Minibinder against shikimate kinase: what each change does at the interface

The target is shikimate kinase from Eubacteriales, possibly one domain of it.

Target sequence: MKARVSKCNNIILIGFMGTGKTTVGKLLAQRIGYRFVDTDQVIEQEVGLSIPEIFLKYGEQHFRQLEKQAIRRILTRSGMVLATGGGAVMDPANFSFLKEKGCVIALDASENTLWERLKAAKDRPMLFSDNPREKMKSLLEMRRPVYYKAHFVLPVDGKSPQEVVDDIIAIIKPEGGDDHTE

Starting binder sequence: MSEELVVKILEKIKEKFLKENRKIFLKQFSDEDGNPIFALIINEDDDDDDLFFVIFIKKNKDGSYSVGFQYGDIDEQKEMSLEDVLKEIES

Modelled complex:
Amino acid sequence: MKARVSKCNNIILIGFMGTGKTTVGKLLAQRIGYRFVDTDQVIEQEVGLSIPEIFLKYGEQHFRQLEKQAIRRILTRSGMVLATGGGAVMDPANFSFLKEKGCVIALDASENTLWERLKAAKDRPMLFSDNPREKMKSLLEMRRPVYYKAHFVLPVDGKSPQEVVDDIIAIIKPEGGDDHTE
Amino acid sequence: MSEELVVKILEKIKEKFLKENRKIFLKQFSDEDGNPIFALIINEDDDDDDLFFVIFIKKNKDGSYSVGFQYGDIDEQKEMSLEDVLKEIES
């Protein structure tokens, strides 16, 4: 009997911006033969505008409505690794729905790791913000308790994307399903 | 004329903070109320990160300007004159 690749019909990655959901999600999907889907990319394709343009033109509340609708359309199918935006699970209805449809794994990084990744996004101008690190820290502190309600919380500090994928595979393997013949 | 000054400001921001390896777009559109928005969008093509950066200038109905930025889910907006925006850029 062939062992299942994953005990999860879908693997859903949540977490703060800069935790590597997209990079990890793509690598994981490739490794386990699942499709990779990113909710923000689906929204952009459907609307014909980038996420920032949607926020600026229509506002955050409109974006959150699009996000809620996209999550529900995407998860009519299975066999995917889904990367979500950092704010998607702040809506409790979204979080409950995601947990019904797959294994929800939160990628967790320290404030320092996230700040270094944001700053290392190569000379992004911080021209008008008085305390961008404090704003990031405050948002992270507000959101982290929600992320911790995921089925699994996975620390990513100091790990390569490949190491994070290895950790996820260990989480999602069926019981007794380690098959070295592949 | 005021639109010309906004574009000049955004080009100055672009020049001051640019590195060569990223796509940068200057966009002009309107919000749902018809207020003009001018946005400098940086790193929109990076599909490996959920990080992006936007600087925008919006003309309000009363003729004042709102200036702000966004990176990821973090945003900040201030009401500023175009003259004050130039002072911030040049400091």

Every structure here is a model, and every verdict on binding comes from computed interface predictions, not from an experiment.

1. Round 1 makes three changes to the starting binder: E32V, D48E and Y71W. Together they are predicted to be helpful, so all three carry forward as the new incumbent. Binder Tyr71, on strand 4, packs on target Met17, Leu118 and Pro132 and hydrogen-bonds to the backbone of Pro132. Trp71 gives up that hydrogen bond but packs on Met17, Leu118 and Met136. In the loops, Glu48 now packs on target Gly20, where Asp48 only grazed Thr22 and Thr23, and Val32 keeps its packing on target Tyr58 while adding a backbone-to-backbone hydrogen bond with Lys57. A plausible reason is that the larger aromatic ring suits this mostly nonpolar patch, though the round doesn't separate the three changes.

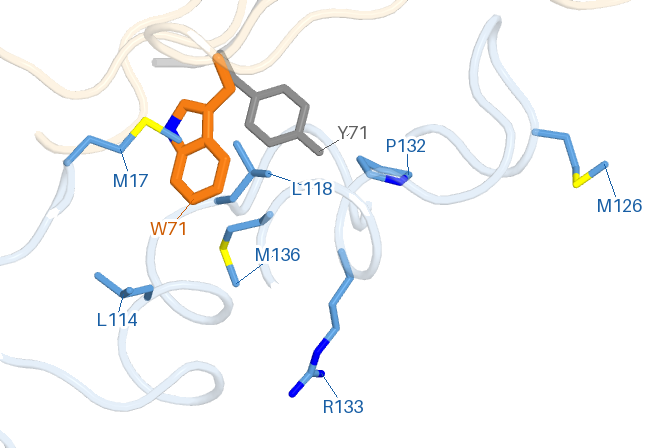
Close-up of Y71W, with the old side chain in gray, the new one in orange and target residues, including Met17, Leu118, Pro132 and Met136, in blue. In every panel, a dashed line is a polar contact in that particular model; the description keeps to bonds found in a majority of the models.

2. Round 2 tries K16Y, F69W and E88I on the incumbent. The trio is predicted to be harmless but no improvement, so the incumbent stays. On helix 1, Lys16 has no steady partner, while Tyr16 packs on target Asp123 and Arg124. On strand 4, Phe69 packs on target Ser129, and Trp69 spreads over Phe128, Ser129, Pro132 and Lys135. On helix 2, Ile88 keeps Glu88's contact with target Leu127 but loses the one with Phe128. Perhaps the gains and losses roughly cancel; more contacts do not automatically mean a stronger predicted interaction.

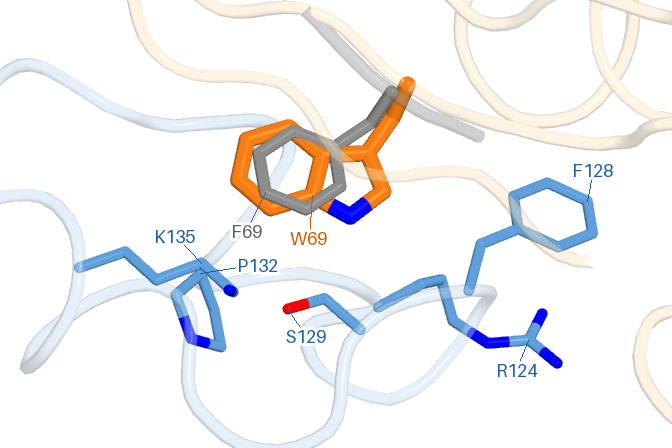
Close-up of F69W beside target Phe128, Ser129, Pro132 and Lys135.

3. Round 3 changes A39E, I55V and V85R. The modelled interaction gets much weaker, and the incumbent stays. Before the changes, Ala39 on strand 2 sits lightly against target Leu56, while Ile55 on strand 3 and Val85 on helix 2 both pack on target Phe128. Afterwards the model no longer settles on a reliable placement, so there are no new contacts worth reading. Two of the three changes put a charge where a small or nonpolar side chain faced a nonpolar residue, which may be the problem, but the round can't say which change matters most.

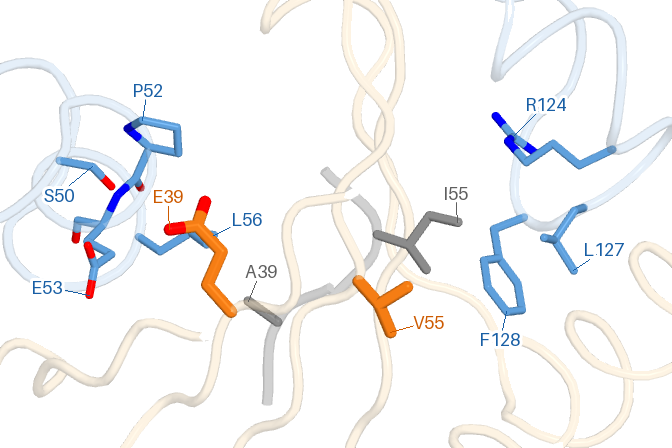
Close-up of A39E and I55V, with the variant laid onto the earlier design's pose, near target Leu56 and Phe128.

4. Round 4 combines E20D, E76R and E88D. This set is predicted to be harmful, and the incumbent stays. Glu76, on strand 5, hydrogen-bonds to target Ser129 and packs on Ser129 and Lys135, despite having the like-charged Asp130 nearby. Arg76 instead forms a salt bridge with target Glu60, but lies close to Arg64. Asp88 keeps target Leu127 and loses Phe128, while Asp20 remains near target Asp123, a like charge just as before. The reversed charge at 76 probably trades a good neighborhood for a mixed one.

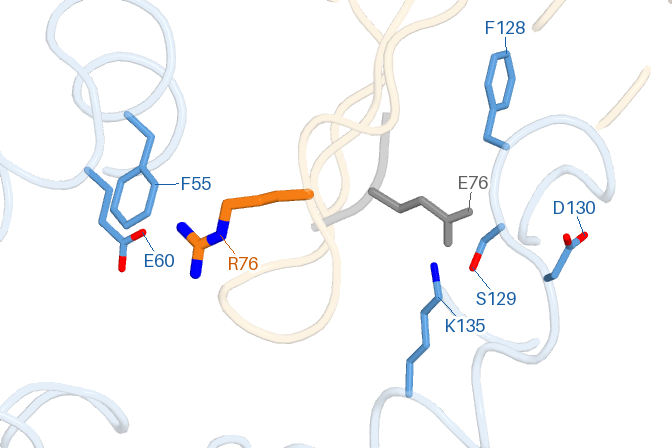
Close-up of E76R, with target Glu60, Ser129, Asp130 and Lys135 among the residues drawn.

5. Round 5 brings E44D, L51R and F69L. The strength of the modelled interaction is about unchanged, so the incumbent stays. In the loop before strand 3, Leu51 packs on target Arg117, whereas Arg51 finds no steady partner, plausibly because two positive charges repel. Asp44 packs on target Lys119 but loses Glu44's packing on Leu118 and Ala120 and its hydrogen bonds to the backbone of Lys119 and Ala120. Leu69 swaps target Ser129 for Arg124 and Phe128. Elsewhere, binder Asp46 gains a salt bridge with target Lys119, which may help offset the losses.

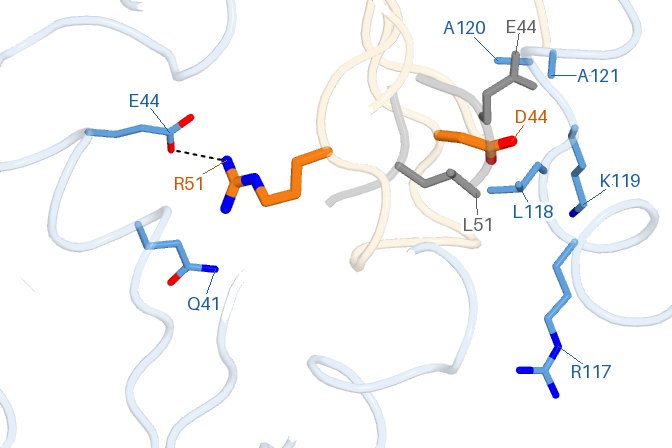
Close-up of E44D and L51R near target Arg117, Leu118, Lys119 and Ala120.

6. Round 6 tests D45N, D50H and V54F. They are predicted to be harmful as a set, and the incumbent stays. Both loop aspartates had charged partners: Asp45 a salt bridge with target Arg117, and Asp50 one with target Lys21. Asn45 has no steady contact, and His50 only skims Thr22, Asp38 and Asp40. Phe54, on strand 3, keeps Val54's packing on target Pro52 and adds Leu56. Losing two charge pairs is the likeliest explanation, since the bulkier residue 54 gains contact.

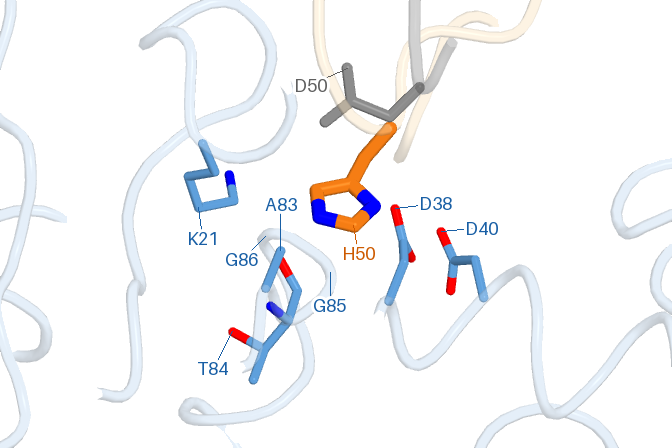
Close-up of D50H, with target Lys21, Asp38 and Asp40 among the residues drawn.

7. Round 7 introduces R22H, F29T and V54M. The modelled interaction gets weaker, leaving the incumbent in place. Arg22, in a loop, packs on target Lys119 and forms a salt bridge with Asp123; His22 packs on Arg124 instead. On strand 1, Phe29 covers target Glu53, Leu56 and Lys57, while Thr29 only brushes Lys57. Met54 adds Leu56 to Val54's contact with target Pro52. The small, polar threonine probably can't replace the phenylalanine's broad nonpolar surface, though the lost salt bridge may matter too.

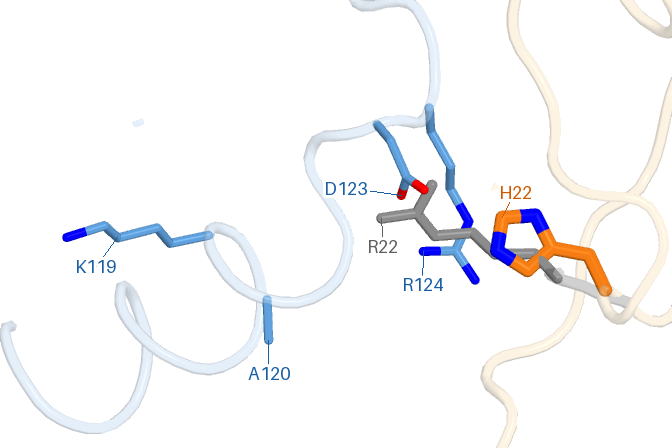
Close-up of R22H near target Lys119, Asp123 and Arg124.

8. Round 8 swaps in F29L, E44L and F53I. The outcome is predicted to be neutral, and the incumbent stays. Leu29 packs on the same target residues as Phe29: Glu53, Leu56 and Lys57. Leu44 keeps target Leu118 but loses Ala120 and the hydrogen bonds to the backbone of Lys119 and Ala120. On strand 3, Phe53 touches target Ala120 and Arg124, and Ile53 touches Ala120 and Ala121. Nonpolar side chains at 29 and 53 probably preserve enough of the packing.

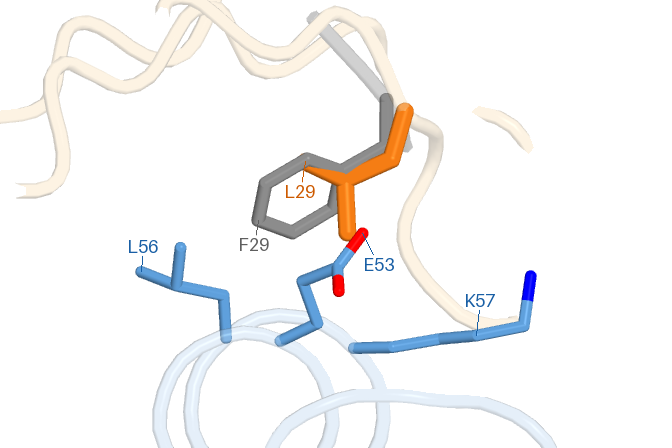
Close-up of F29L against target Glu53, Leu56 and Lys57.

9. Round 9 makes the changes E48T, V54M and G68K. They are predicted to be strongly harmful, so the incumbent stays. Glu48 packs on target Gly20; Thr48 has no steady contact, perhaps because it is shorter. Met54 still packs on target Pro52, and Lys68 loses the light touch Gly68 had on Phe128. Farther away, Arg22's salt bridge with target Asp123 and Val32's backbone hydrogen bond with Lys57 disappear. The local changes alone don't clearly explain so large a drop.

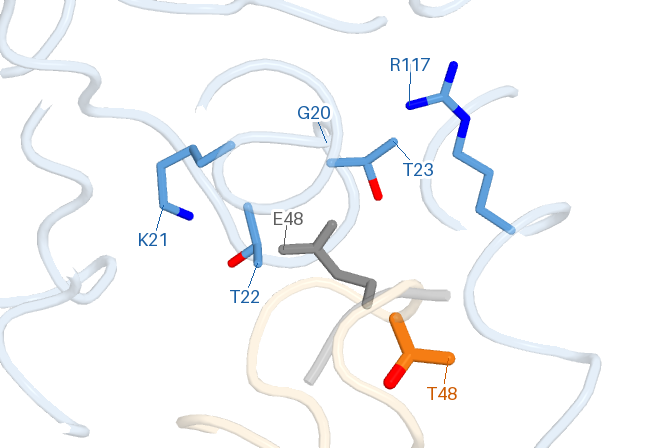
Close-up of E48T near target Gly20, Lys21, Thr22 and Thr23.

10. Round 10 applies F52N, W71R and G72Y. The modelled interaction becomes far weaker, and the incumbent stays. Trp71 packs on target Met17, Leu118 and Met136, and Phe52, in a loop, packs on Pro52. Neither Arg71 nor Asn52 has a steady contact, and Tyr72 finds none either, where Gly72 lay lightly against Met17. The binder also shifts on the target. A charged arginine is likely a poor substitute for tryptophan in this nonpolar patch, but the other two changes may contribute.

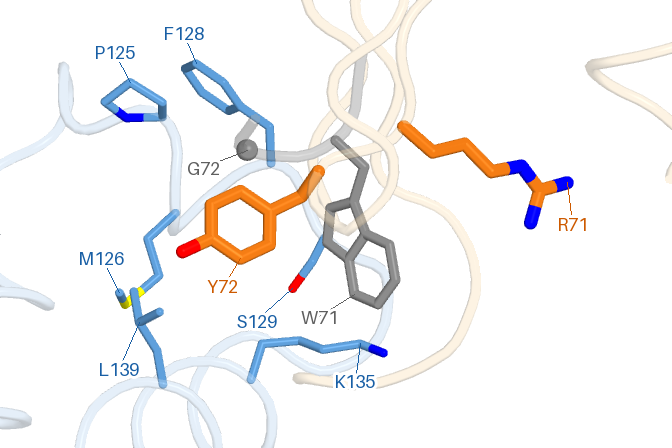
Close-up of W71R and G72Y, with the old binder laid onto the new pose, near target Met126, Phe128 and Leu139.

11. Round 11 pairs V32T with F69L and G72I. This combination is predicted to be harmless, without a gain, so the incumbent stays. Thr32 still packs on target Tyr58 but loses the backbone-to-backbone hydrogen bond with Lys57. Leu69 again packs on target Arg124 and Phe128 instead of Ser129. Ile72 reaches target Met17, Leu118 and Met136, while neighboring Trp71 loses its contact with Met17. The new nonpolar side chain may simply share a surface that the tryptophan already covers.

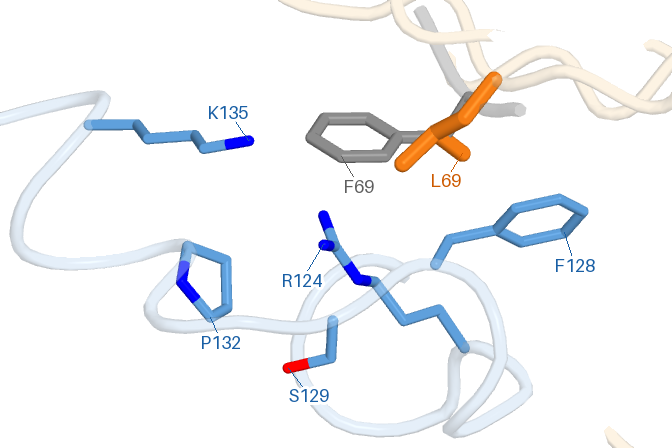
Close-up of F69L near target Arg124, Phe128 and Ser129.

12. Round 12 contains I37E, D47H and F53E. It is predicted to be severely harmful, and the incumbent stays. Phe53 packs on target Ala120 and Arg124; Glu53 forms a salt bridge with Arg124 but loses Ala120. On strand 2, Glu37 still touches target Leu56, as Ile37 did. In the loop, His47 gains packing on target Gln41 and Glu44 and a hydrogen bond to Glu44. These gains evidently don't compensate, perhaps because two nonpolar side chains that face nonpolar target residues are now charged.

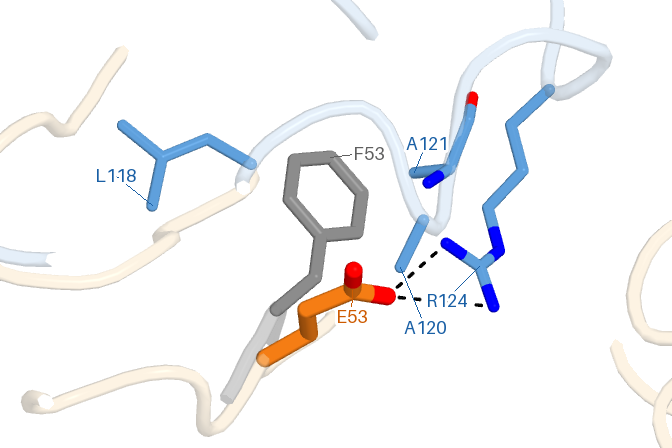
Close-up of F53E near target Ala120, Ala121 and Arg124.

13. Round 13 puts K16Y, L51M and V54T on the incumbent. The modelled interaction gets stronger, so these three changes join the earlier ones in a new incumbent. Tyr16 packs on target Pro125, where Lys16 had no steady partner. Met51 keeps target Arg117 and adds Leu118. Thr54 only lightly meets Pro52 and Leu56, less than Val54's packing on Pro52. Added nonpolar contact from Tyr16 and Met51 is a reasonable explanation, but no single change can claim the credit.

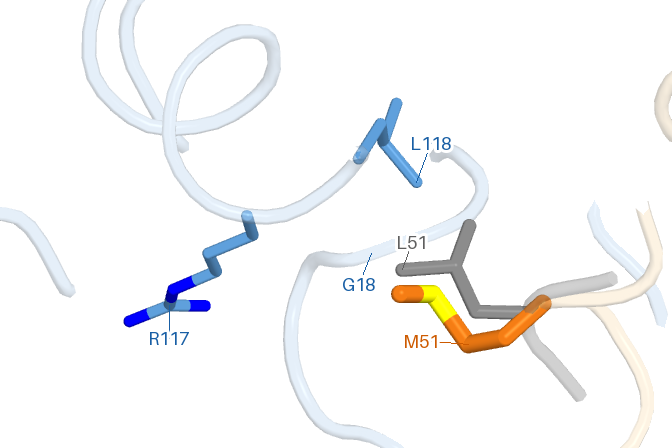
Close-up of L51M beside target Gly18, Arg117 and Leu118.

14. Round 14 changes A39L, Q70K and I74E. The set is predicted to be very harmful, and the incumbent stays. Ile74, on strand 5, packs on target Met17, Lys135, Met136 and Leu139, of which Glu74 keeps only Leu139. Leu39 gains packing on target Pro52, Glu53 and Leu56, and Lys70 holds on to Phe55 as Gln70 did. The likely culprit is a charge placed among largely nonpolar neighbors at 74, although the round doesn't isolate it.

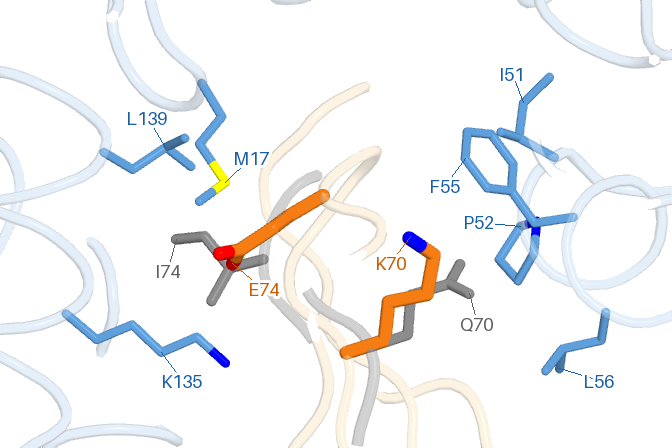
Close-up of I74E and Q70K, with target Met17, Phe55, Lys135 and Leu139 among the residues drawn.

15. Round 15 carries E15K, F53I and E88I. The modelled interaction weakens greatly, and the incumbent stays. The binder adopts a different pose: Ile53 now lies against target Phe55 and Glu60 rather than Ala120, Ala121 and Arg124, and Ile88 meets Leu56 and Lys57 rather than Leu127. Residue 15, on helix 1, has no steady contact before or after. The contacts show the move but not its cause, and F53I and E88I were each tolerated in earlier combinations.

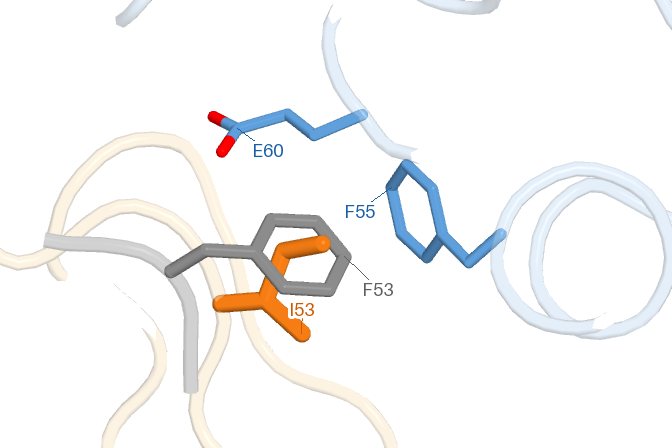
Close-up of F53I, with the old binder laid onto the new pose, near target Phe55 and Glu60.

16. Round 16 consists of I13M, D50Y and E88Y. These are predicted to be harmful together, and the incumbent stays. Asp50 packs on target Met17 and forms a salt bridge with Lys21. Tyr50 turns to Asp40, Gln41 and Glu44, with a hydrogen bond to Glu44. On helix 1, Met13 loses Ile13's contact with target Pro125, while Tyr88 keeps Leu127 and adds a hydrogen bond to its backbone. An uncharged tyrosine can't replace the charge pairing with Lys21, which may outweigh the new contacts.

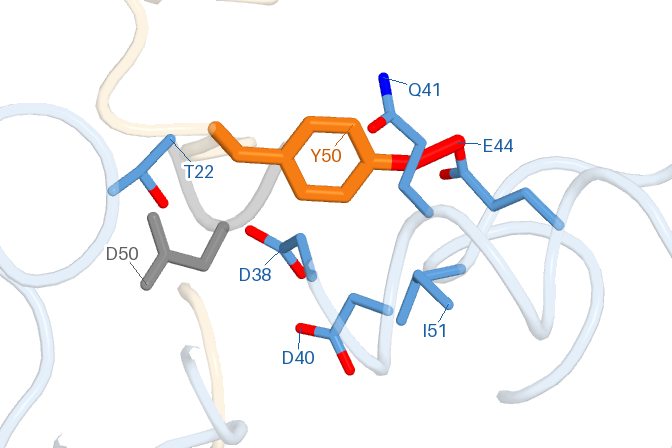
Close-up of D50Y, with the old binder laid onto the new pose, near target Asp40, Gln41 and Glu44.

17. Round 17 tries M51F, F56W and I74M. They are predicted to be strongly harmful, so the incumbent stays. Phe51 keeps target Arg117 and Leu118 and adds Met17, Trp56 stays on Leu56 like Phe56 before it, and Met74 loses only Lys135. The pose shifts, however, and Tyr16's contact with target Pro125 and Arg22's salt bridge with Asp123 are lost. The contacts at the changed positions don't account for the size of the drop.

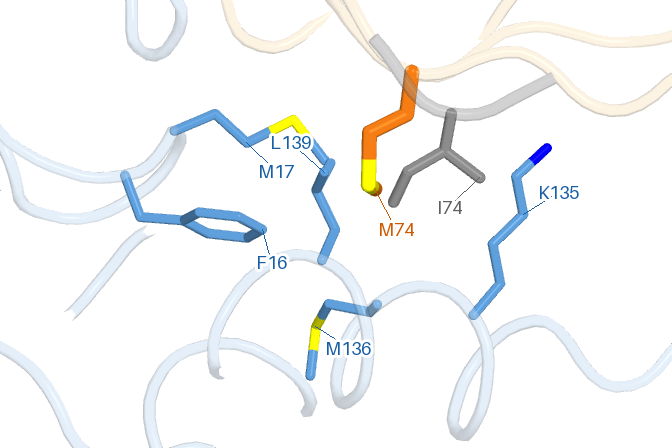
Close-up of I74M near target Met17, Lys135, Met136 and Leu139.

The overall best is therefore the incumbent from round 13, carrying E32V, D48E, Y71W, K16Y, L51M and V54T. It is predicted to bind far better than the starting design.

Final binder sequence: MSEELVVKILEKIKEYFLKENRKIFLKQFSDVDGNPIFALIINEDDDEDDMFFTIFIKKNKDGSYSVGFQWGDIDEQKEMSLEDVLKEIES

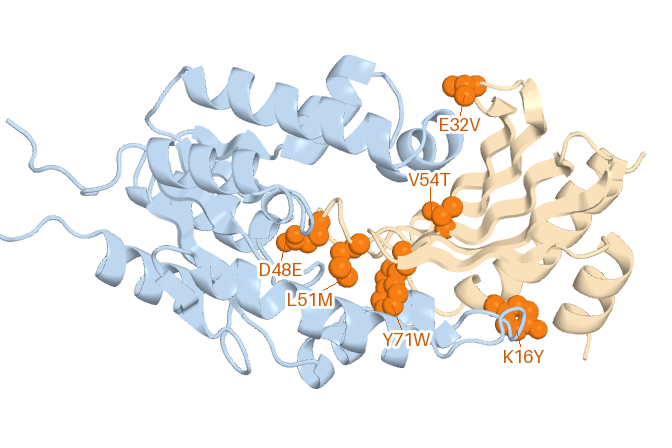
The whole final complex, with the target in pale blue, the binder in pale orange and the side chains that differ from the start as orange spheres.

What does this target want from a binder? The predictions favor a broad nonpolar core framed by well-placed charges. At 71, a large aromatic suits target Met17, Leu118 and Met136, and arginine appears only in a much weaker combination. Keep isoleucine at 74: the sets with glutamate or methionine both fare far worse, though neither isolates the position. At 29, phenylalanine or leucine covers target Glu53, Leu56 and Lys57, while threonine loses most of that contact. Phenylalanine is the safer choice at 53, since isoleucine is tolerated in one set but not another, and the set with glutamate does badly.

Around this core, keep Asp50 for target Lys21 and Arg22 for target Asp123, and prefer glutamate at 48, near Gly20. Glutamate at 76 also looks preferable to arginine. Tyrosine at 16 and methionine at 51 appear in the best design, as does threonine at 54, where sets with larger phenylalanine or methionine do worse. Position 69 is more forgiving: tryptophan and leucine both come out even. Above all, avoid putting charge into the nonpolar patches, and don't judge a change by its new contacts alone. Most of these lessons come from combined changes, so single-change tests would be needed to firm them up.